The binder covers a mixed surface on a cupin type-2 domain-containing protein from Actinomycetes: strands bearing aromatic side chains, and loops that present prolines, a tryptophan and charged groups. All structures and binding effects described here come from prediction, not measurement.

Target sequence: MVAESSEHVDYVRADAQPPRLWRHEDLAQEYPGQRGRWIIPPDPRGWSGILLAEWELTKAGWEDVHPQDETNYVLDGELHVETGGSTVIARKGDSVQVVAGQIGRYWAPRYARMLTVQGPNPTGIEAPPGTHWDIETDGS

Starting binder: GMKINWKKVAAMLFDNDAREEGATDEEVERAKRKVREFAKGRKMTYADRVELFNLVDELVEEIKAKK

Predicted complex (target, then binder):
């Protein structure tokens, strides 16, 4: 058998890679009103591509900052995102990006479920712990 | 936002990669035991995390070598 070489095309791999299947797992509770699961996890040695995770907020909020961009695609509900002194409300089908090194505040007065895509983080540096808070029910 | 539980993430990565290589349940459980023993009592400093993920890669390579 004569294998065709891909070496004359700069970005084409010289070796075959199988598809990588990342299996479903149920969301796990991280805090009251905040659940999540990893899909493509971070690597502490660094990652040049993305991490991928699913997370949700129910009458709760989250704040963090990290060395990688974070883009949230809203699967359901309404996500409020504040960064750089501005706030937007993202709904199903919307995406919102918080750039690397900038504080992001995310909250759902009712409910939001997101697919989060983050990266790159070539050094693998872990961000400081984020901050969770509860949102009071009483729009009283 | 999610906390990173590095022990859980490493186990998830191993399980995913090992099953892709056709590992049996016995091979997966044996290797997970090695991961658990490595992680036992560790605080998951940066060095610990690097060693843990290197161990995961080594265990996957052992499975590949048997195929």
């Amino acid at each position: 058998m004569v294998a065709e070489s891909s070496e004359h095309v700069d970005y084409v791999r010289a070796d075959a890679q199988p598809p990588r299947l990342w299996r479903h797992e149920d969301l796990a509770q991280e805090y009251p009103g905040q659940r999540g699961r990893w899909i493509i996890p971070p690597d502490p040695r660094g990652w040049s591509g993305i991490l991928l995770a699913e997370w949700e907020l129910t009458k709760a909020g989250w704040e963090d900052v990290h060395p990688q961009d974070e883009t949230n695609y809203v699967l359901d509900g309404e996500l409020h995102v504040e960064t750089g002194g501005s706030t937007v409300i993202a709904r199903k089908g919307d995406s919102v990006q918080v750039v690397a090194g900038q504080i992001g505040r995310y909250w759902a007065p009712r409910y939001a479920r997101m697919l989060t895509v983050q990266g790159p983080n070539p050094t693998g540096i872990e961000a400081p712990p984020g901050t969770h808070w509860d949102i009071e029910t009483d729009g009283s | 936002g999610m906390k990173i539980n590095w022990k859980k993430v490493a186990a998830m990565l191993f399980d995913n990669d090992a099953r892709e290589e056709g590992a049996t349940d016995e091979e997966v459980e044996r290797a997970k035991r090695k991961v658990r023993e490595f992680a036992k009592g560790r605080k998951m400093t940066y060095a610990d995390r690097v060693e843990l993920f290197n161990l995961v890669d080594e265990l996957v390579e052992e499975i590949k070598a048997k195929k």

The binder's N-terminal loop lies along the strand carrying target W38. Helix 1 crosses target W22 and P41, while helix 3 meets target D43, P44 and R45. Each round is compared with the working design, the best so far.

In round 1, K3->R in the binder is predicted to leave binding about as it is. The lysine, in the N-terminal loop, only grazes target E30, Y31 and W38; arginine forms a salt bridge with E30. Exposed ion pairs compete with water, which may explain the lack of gain. K3 stays.

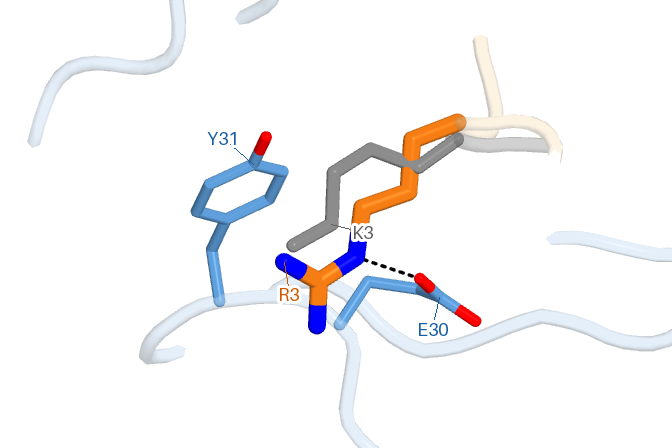
Binder K3->R beside target E30 and Y31, with the old side chain gray, the new one orange and target residues blue. Throughout, dashed lines are the polar contacts of just the one model drawn; the text follows the consensus of the predictions, so the two can differ.

Round 2's V50->I variant is thought to be about as able to bind as the working design. On helix 3, valine rests against target R45, and the longer isoleucine also reaches P44. The added contact brings no evident benefit, so V50 stays.

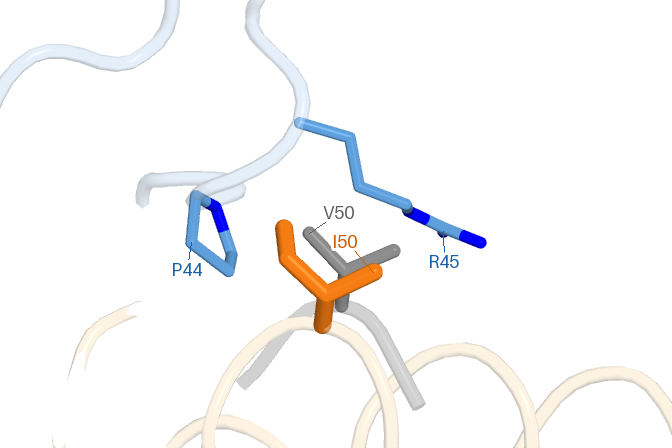
Binder V50->I with target P44 and R45.

Round 3 pairs M2->S with L13->F, and is predicted to lower affinity. Binder M2 lies across target G36, R37 and W38, and L13, on helix 1, touches target W22. The variant cannot be placed reliably. Serine may offer too little nonpolar surface, or phenylalanine too much bulk; neither is kept.

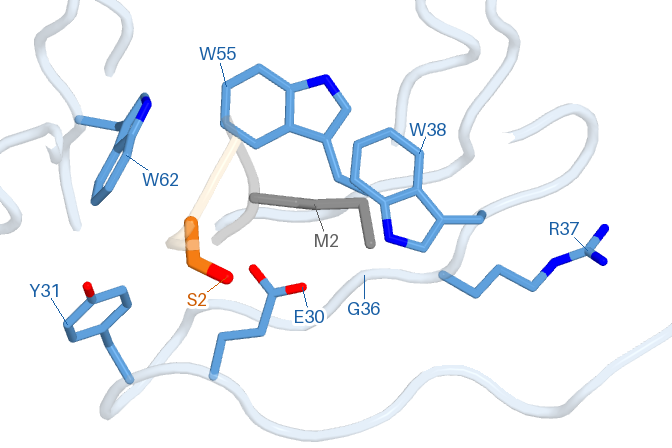
Binder M2->S among target residues including G36, R37 and W38.

In round 4, there is reason to expect that R49->M with V50->I makes binding stronger. On helix 3, R49 contacts target P44 and pairs with E126, whereas methionine merely brushes P44. I50 again reaches P44. Binder W6 loses E126 too, while the N-terminal loop exchanges target Q34 for E70, W55 and W62. Since V50->I alone changed little, position 49 may matter, though the contacts offer no clear explanation. Both substitutions enter the working design.

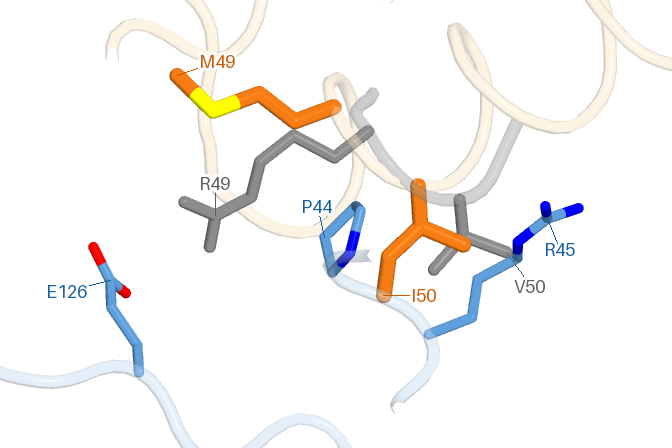
Binder R49->M and V50->I near target P44, R45 and E126.

In round 5, predicted affinity following G1->W, W6->Y and D57->E turns out far lower. Beforehand, the binder's G1 backbone hydrogen-bonds to target E70, W6 on helix 1 covers target P42 to P44, and D57 on helix 3 pairs with target R45. No dependable arrangement emerges afterwards. A bulkier terminus, a smaller ring or a longer acid could each disturb the fit, and all are dropped.

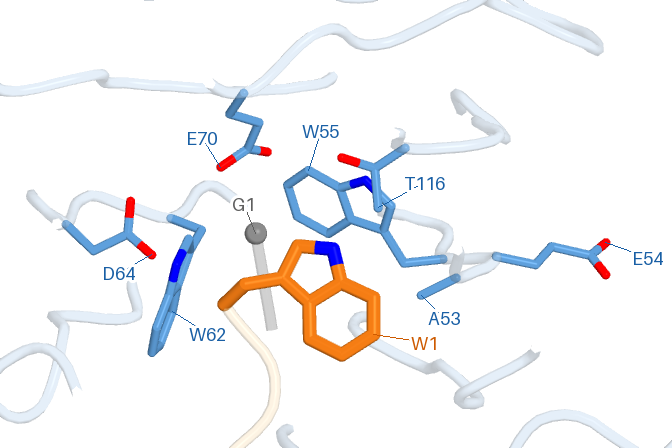
Binder G1->W among target residues including W55, W62 and E70.

In round 6, N54->D on helix 3 is predicted to weaken binding. A hydrogen bond to target R45 becomes a salt bridge, and binder D15 moves away from the like-charged target E25. Both changes look favorable, so the contacts do not explain the result. N54 stays.

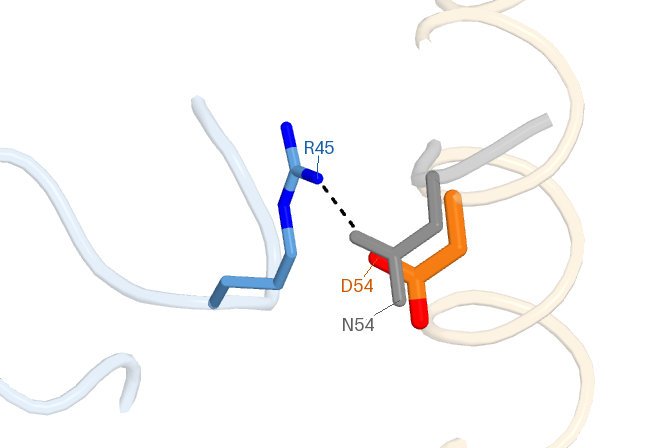
Binder N54->D beside target R45.

Round 7's E20->N variant is thought to leave the binder better able to bind. On helix 1, glutamate touches target L21 and forms a salt bridge with R23. Asparagine instead hydrogen-bonds to R23 and the L21 backbone, and binder N16 gains a backbone hydrogen bond to R23. A short amide, able to donate and accept, probably suits this loop better. N20 is carried forward.

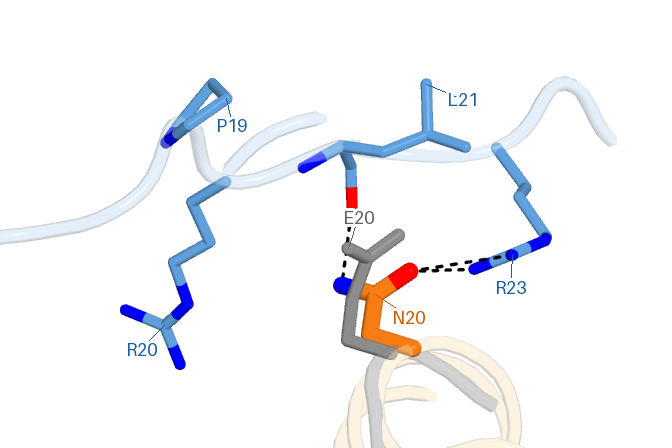
Binder E20->N near target R20, L21 and R23.

Round 8 combines V9->A with F53->L, and is modelled as sharply affinity-lowering. Binder V9, on helix 1, touches target W38 and P41, while F53 on helix 3 lies over target D43 to R45. The variant's position on the target is uncertain. Both substitutions shrink nonpolar side chains, plausibly leaving gaps, and neither is retained.

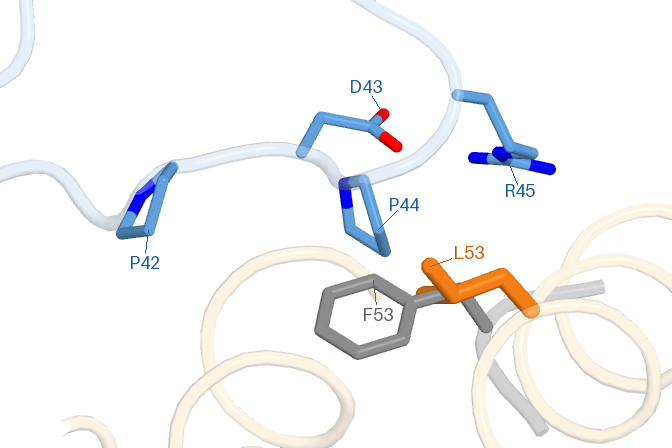
Binder F53->L beside target P42, D43, P44 and R45.

In round 9, M12->A is expected to make binding weaker. From helix 1, methionine reaches target W22, W38, I39 and P41; alanine holds no steady contact, and binder N16 loses a backbone hydrogen bond to target R23. This single substitution suggests that a long, flexible side chain is needed to fill the hydrophobic patch. M12 stays.

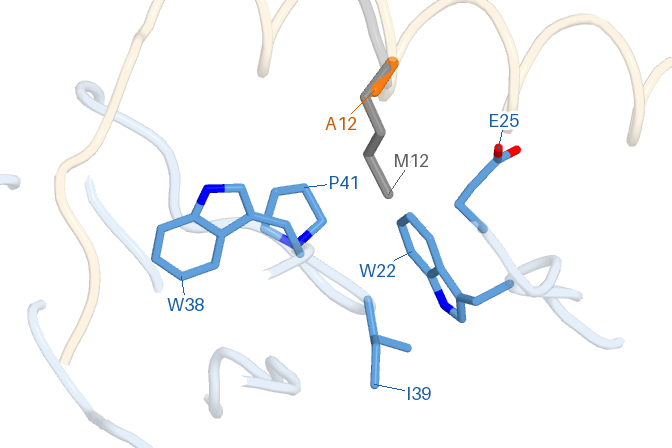
Binder M12->A with target W22, W38, I39 and P41.

In round 10, computed affinity after I4->K and N16->D is much lower. Binder I4, in the N-terminal loop, nestles against target W38 and P42. N16 touches target W22 and hydrogen-bonds to the L21 and R23 backbone. No reliable complex is obtained. Lysine brings charge to a nonpolar spot, and aspartate lacks asparagine's side-chain donor; either could be costly. Both are discarded.

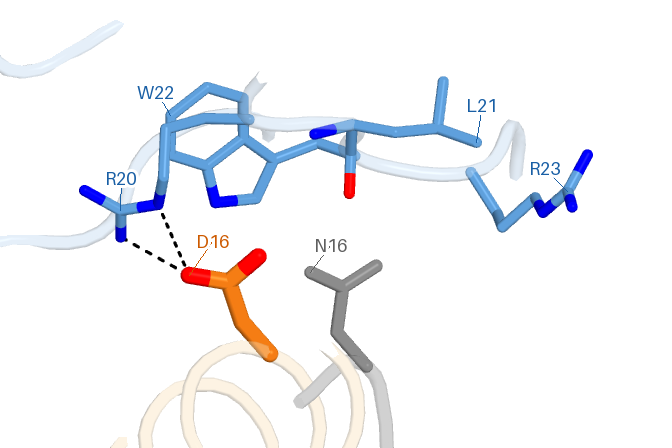
Binder N16->D beside target L21, W22 and R23.

In round 11, K3->R with M49->K is predicted to strengthen binding. R3 settles against target Y31, which lysine only skimmed. K49 contacts target P44 and restores the salt bridge to E126. Binder W6 regains E126 as well, although the N-terminal loop releases target E70 and W55, and binder Y46 leaves P44. Lysine may fit here better than the original arginine, but its effect is not isolated. Both are carried forward.

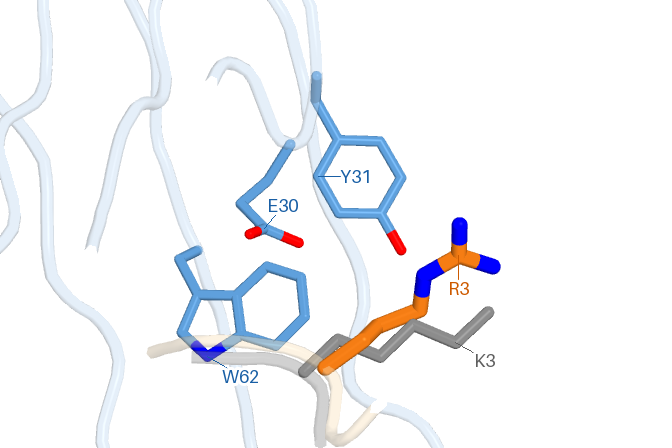
Binder K3->R near target E30, Y31 and W62.

Round 12's variant, G1->M with N20->E, is thought to be far less able to bind. Methionine keeps glycine's backbone hydrogen bond to target Q34, adds one to D64, and touches W38, A53, W55 and T116. Glutamate keeps the bond to the target L21 backbone, but both it and binder N16 lose hydrogen bonds to target R23. That loss agrees with round 7, though methionine may share the blame. Neither is kept.

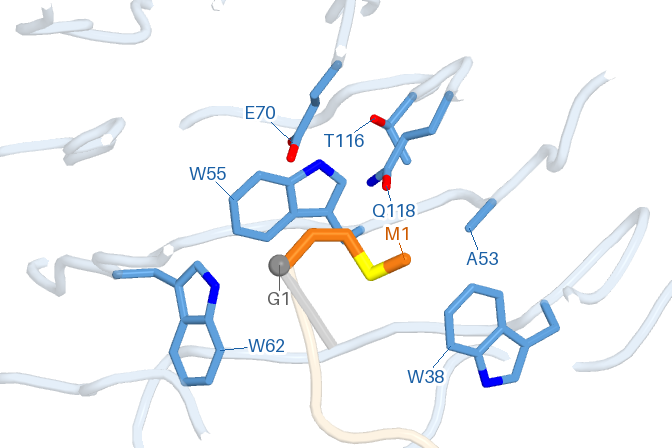
Binder G1->M among target residues including W38, A53, W55 and T116.

Round 13 brings M12->L and N16->I, together predicted to lower affinity greatly. Leucine retains only target W38 from methionine's patch. Isoleucine still touches target W22 but gives up asparagine's hydrogen bonds. Binder L13 also loses W22, and N20 its bond to target R23. Hydrophobicity alone apparently replaces neither reach nor polar pairing, and both are dropped.

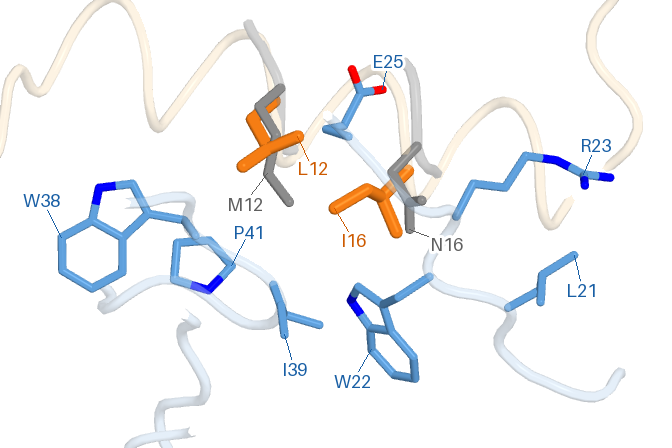
Binder M12->L and N16->I near target L21, W22, R23 and W38.

In round 14, there is reason to expect that F14->A, I50->V and N54->D together make binding stronger. Position 14, on helix 1, has no lasting target contact either way. Valine keeps target R45 but gives up P44, and D54 again forms a salt bridge with R45. Binder M12 loses target I39. Because N54->D alone fared worse earlier, the salt bridge cannot simply take the credit, and the gain remains unexplained. All three join the working design.

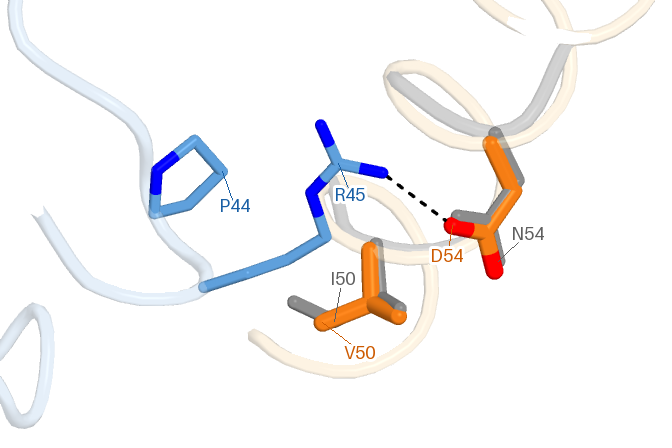
Binder I50->V and N54->D beside target P44 and R45.

In round 15, modelled affinity following V9->D and R19->W turns out far lower. Position 9 shifts from target P41 to W38, placing a charge against a nonpolar surface. On helix 1, tryptophan adds target L21 to arginine's contact with R23. Binder D15 gains a salt bridge to R23, but N16 loses hydrogen bonds there. Either the misplaced acid or the disturbed bonding could be responsible. Neither substitution stays.

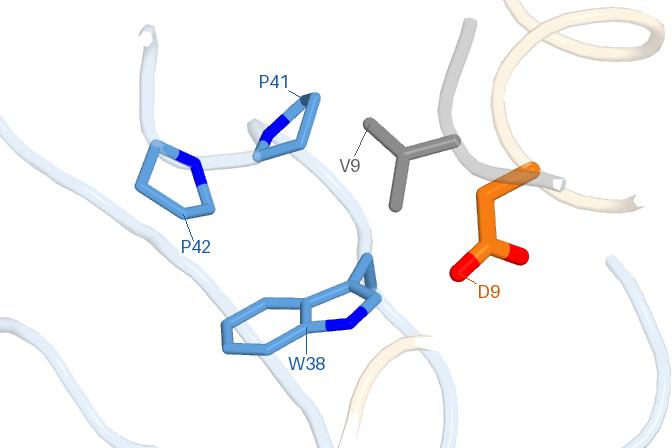
Binder V9->D near target W38, P41 and P42.

In round 16, R19->F with F53->Y is predicted to weaken binding. Phenylalanine, like tryptophan, touches target L21 and R23. Tyrosine preserves F53's contacts and adds a hydrogen bond to the target P42 backbone. However, binder N16 and N20 lose hydrogen bonds to R23, hinting that a ring at position 19 unsettles its neighbors. Both are dropped.

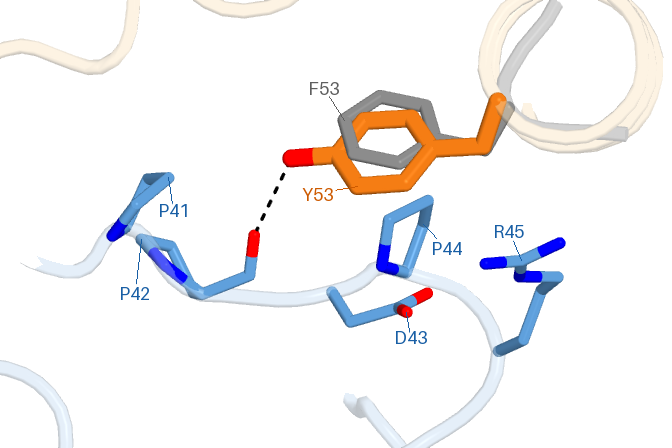
Binder F53->Y beside target P42, D43, P44 and R45.

The best design overall is round 14's, with a confidently modelled interface and far better predicted binding than the start. It carries K3->R, F14->A, E20->N, R49->K and N54->D.

Final binder: GMRINWKKVAAMLADNDARNEGATDEEVERAKRKVREFAKGRKMTYADKVELFDLVDELVEEIKAKK

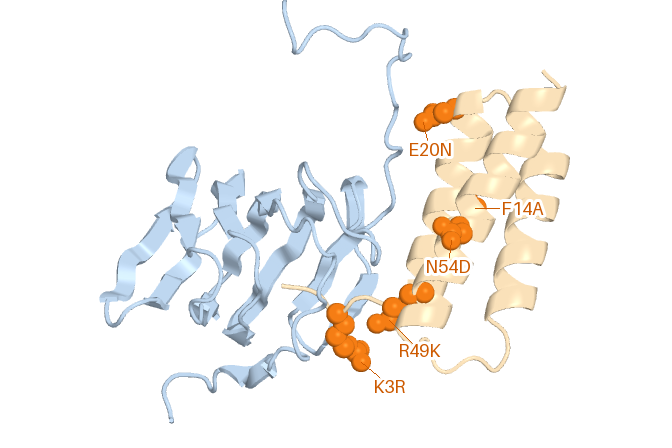
The final complex, with the target pale blue, the binder pale orange and side chains that differ from the start as orange spheres.

For this target, the predictions favor nonpolar cover over W22, W38 and the P41 to P44 loop, supplied by binder M2, I4, W6, V9, M12, L13 and F53. The long side chain of M12 has direct support; the others are tested only in combinations. Along target L21 to R23, the predictions favor short amides, N20 most clearly and probably N16. At the edges, the best design sets R3 against target Y31, K49 against E126, and D17, D54 and D57 against target arginines R20 and R45, although D54's value appears to depend on context.

The predictions argue against shrinking the nonpolar anchors and, more tentatively, against charges at binder positions 4 and 9 or bulky residues at 1 and 19. An extra contact or salt bridge is no guarantee of better predicted binding, especially when hydrogen bonds to target R23 are lost alongside it.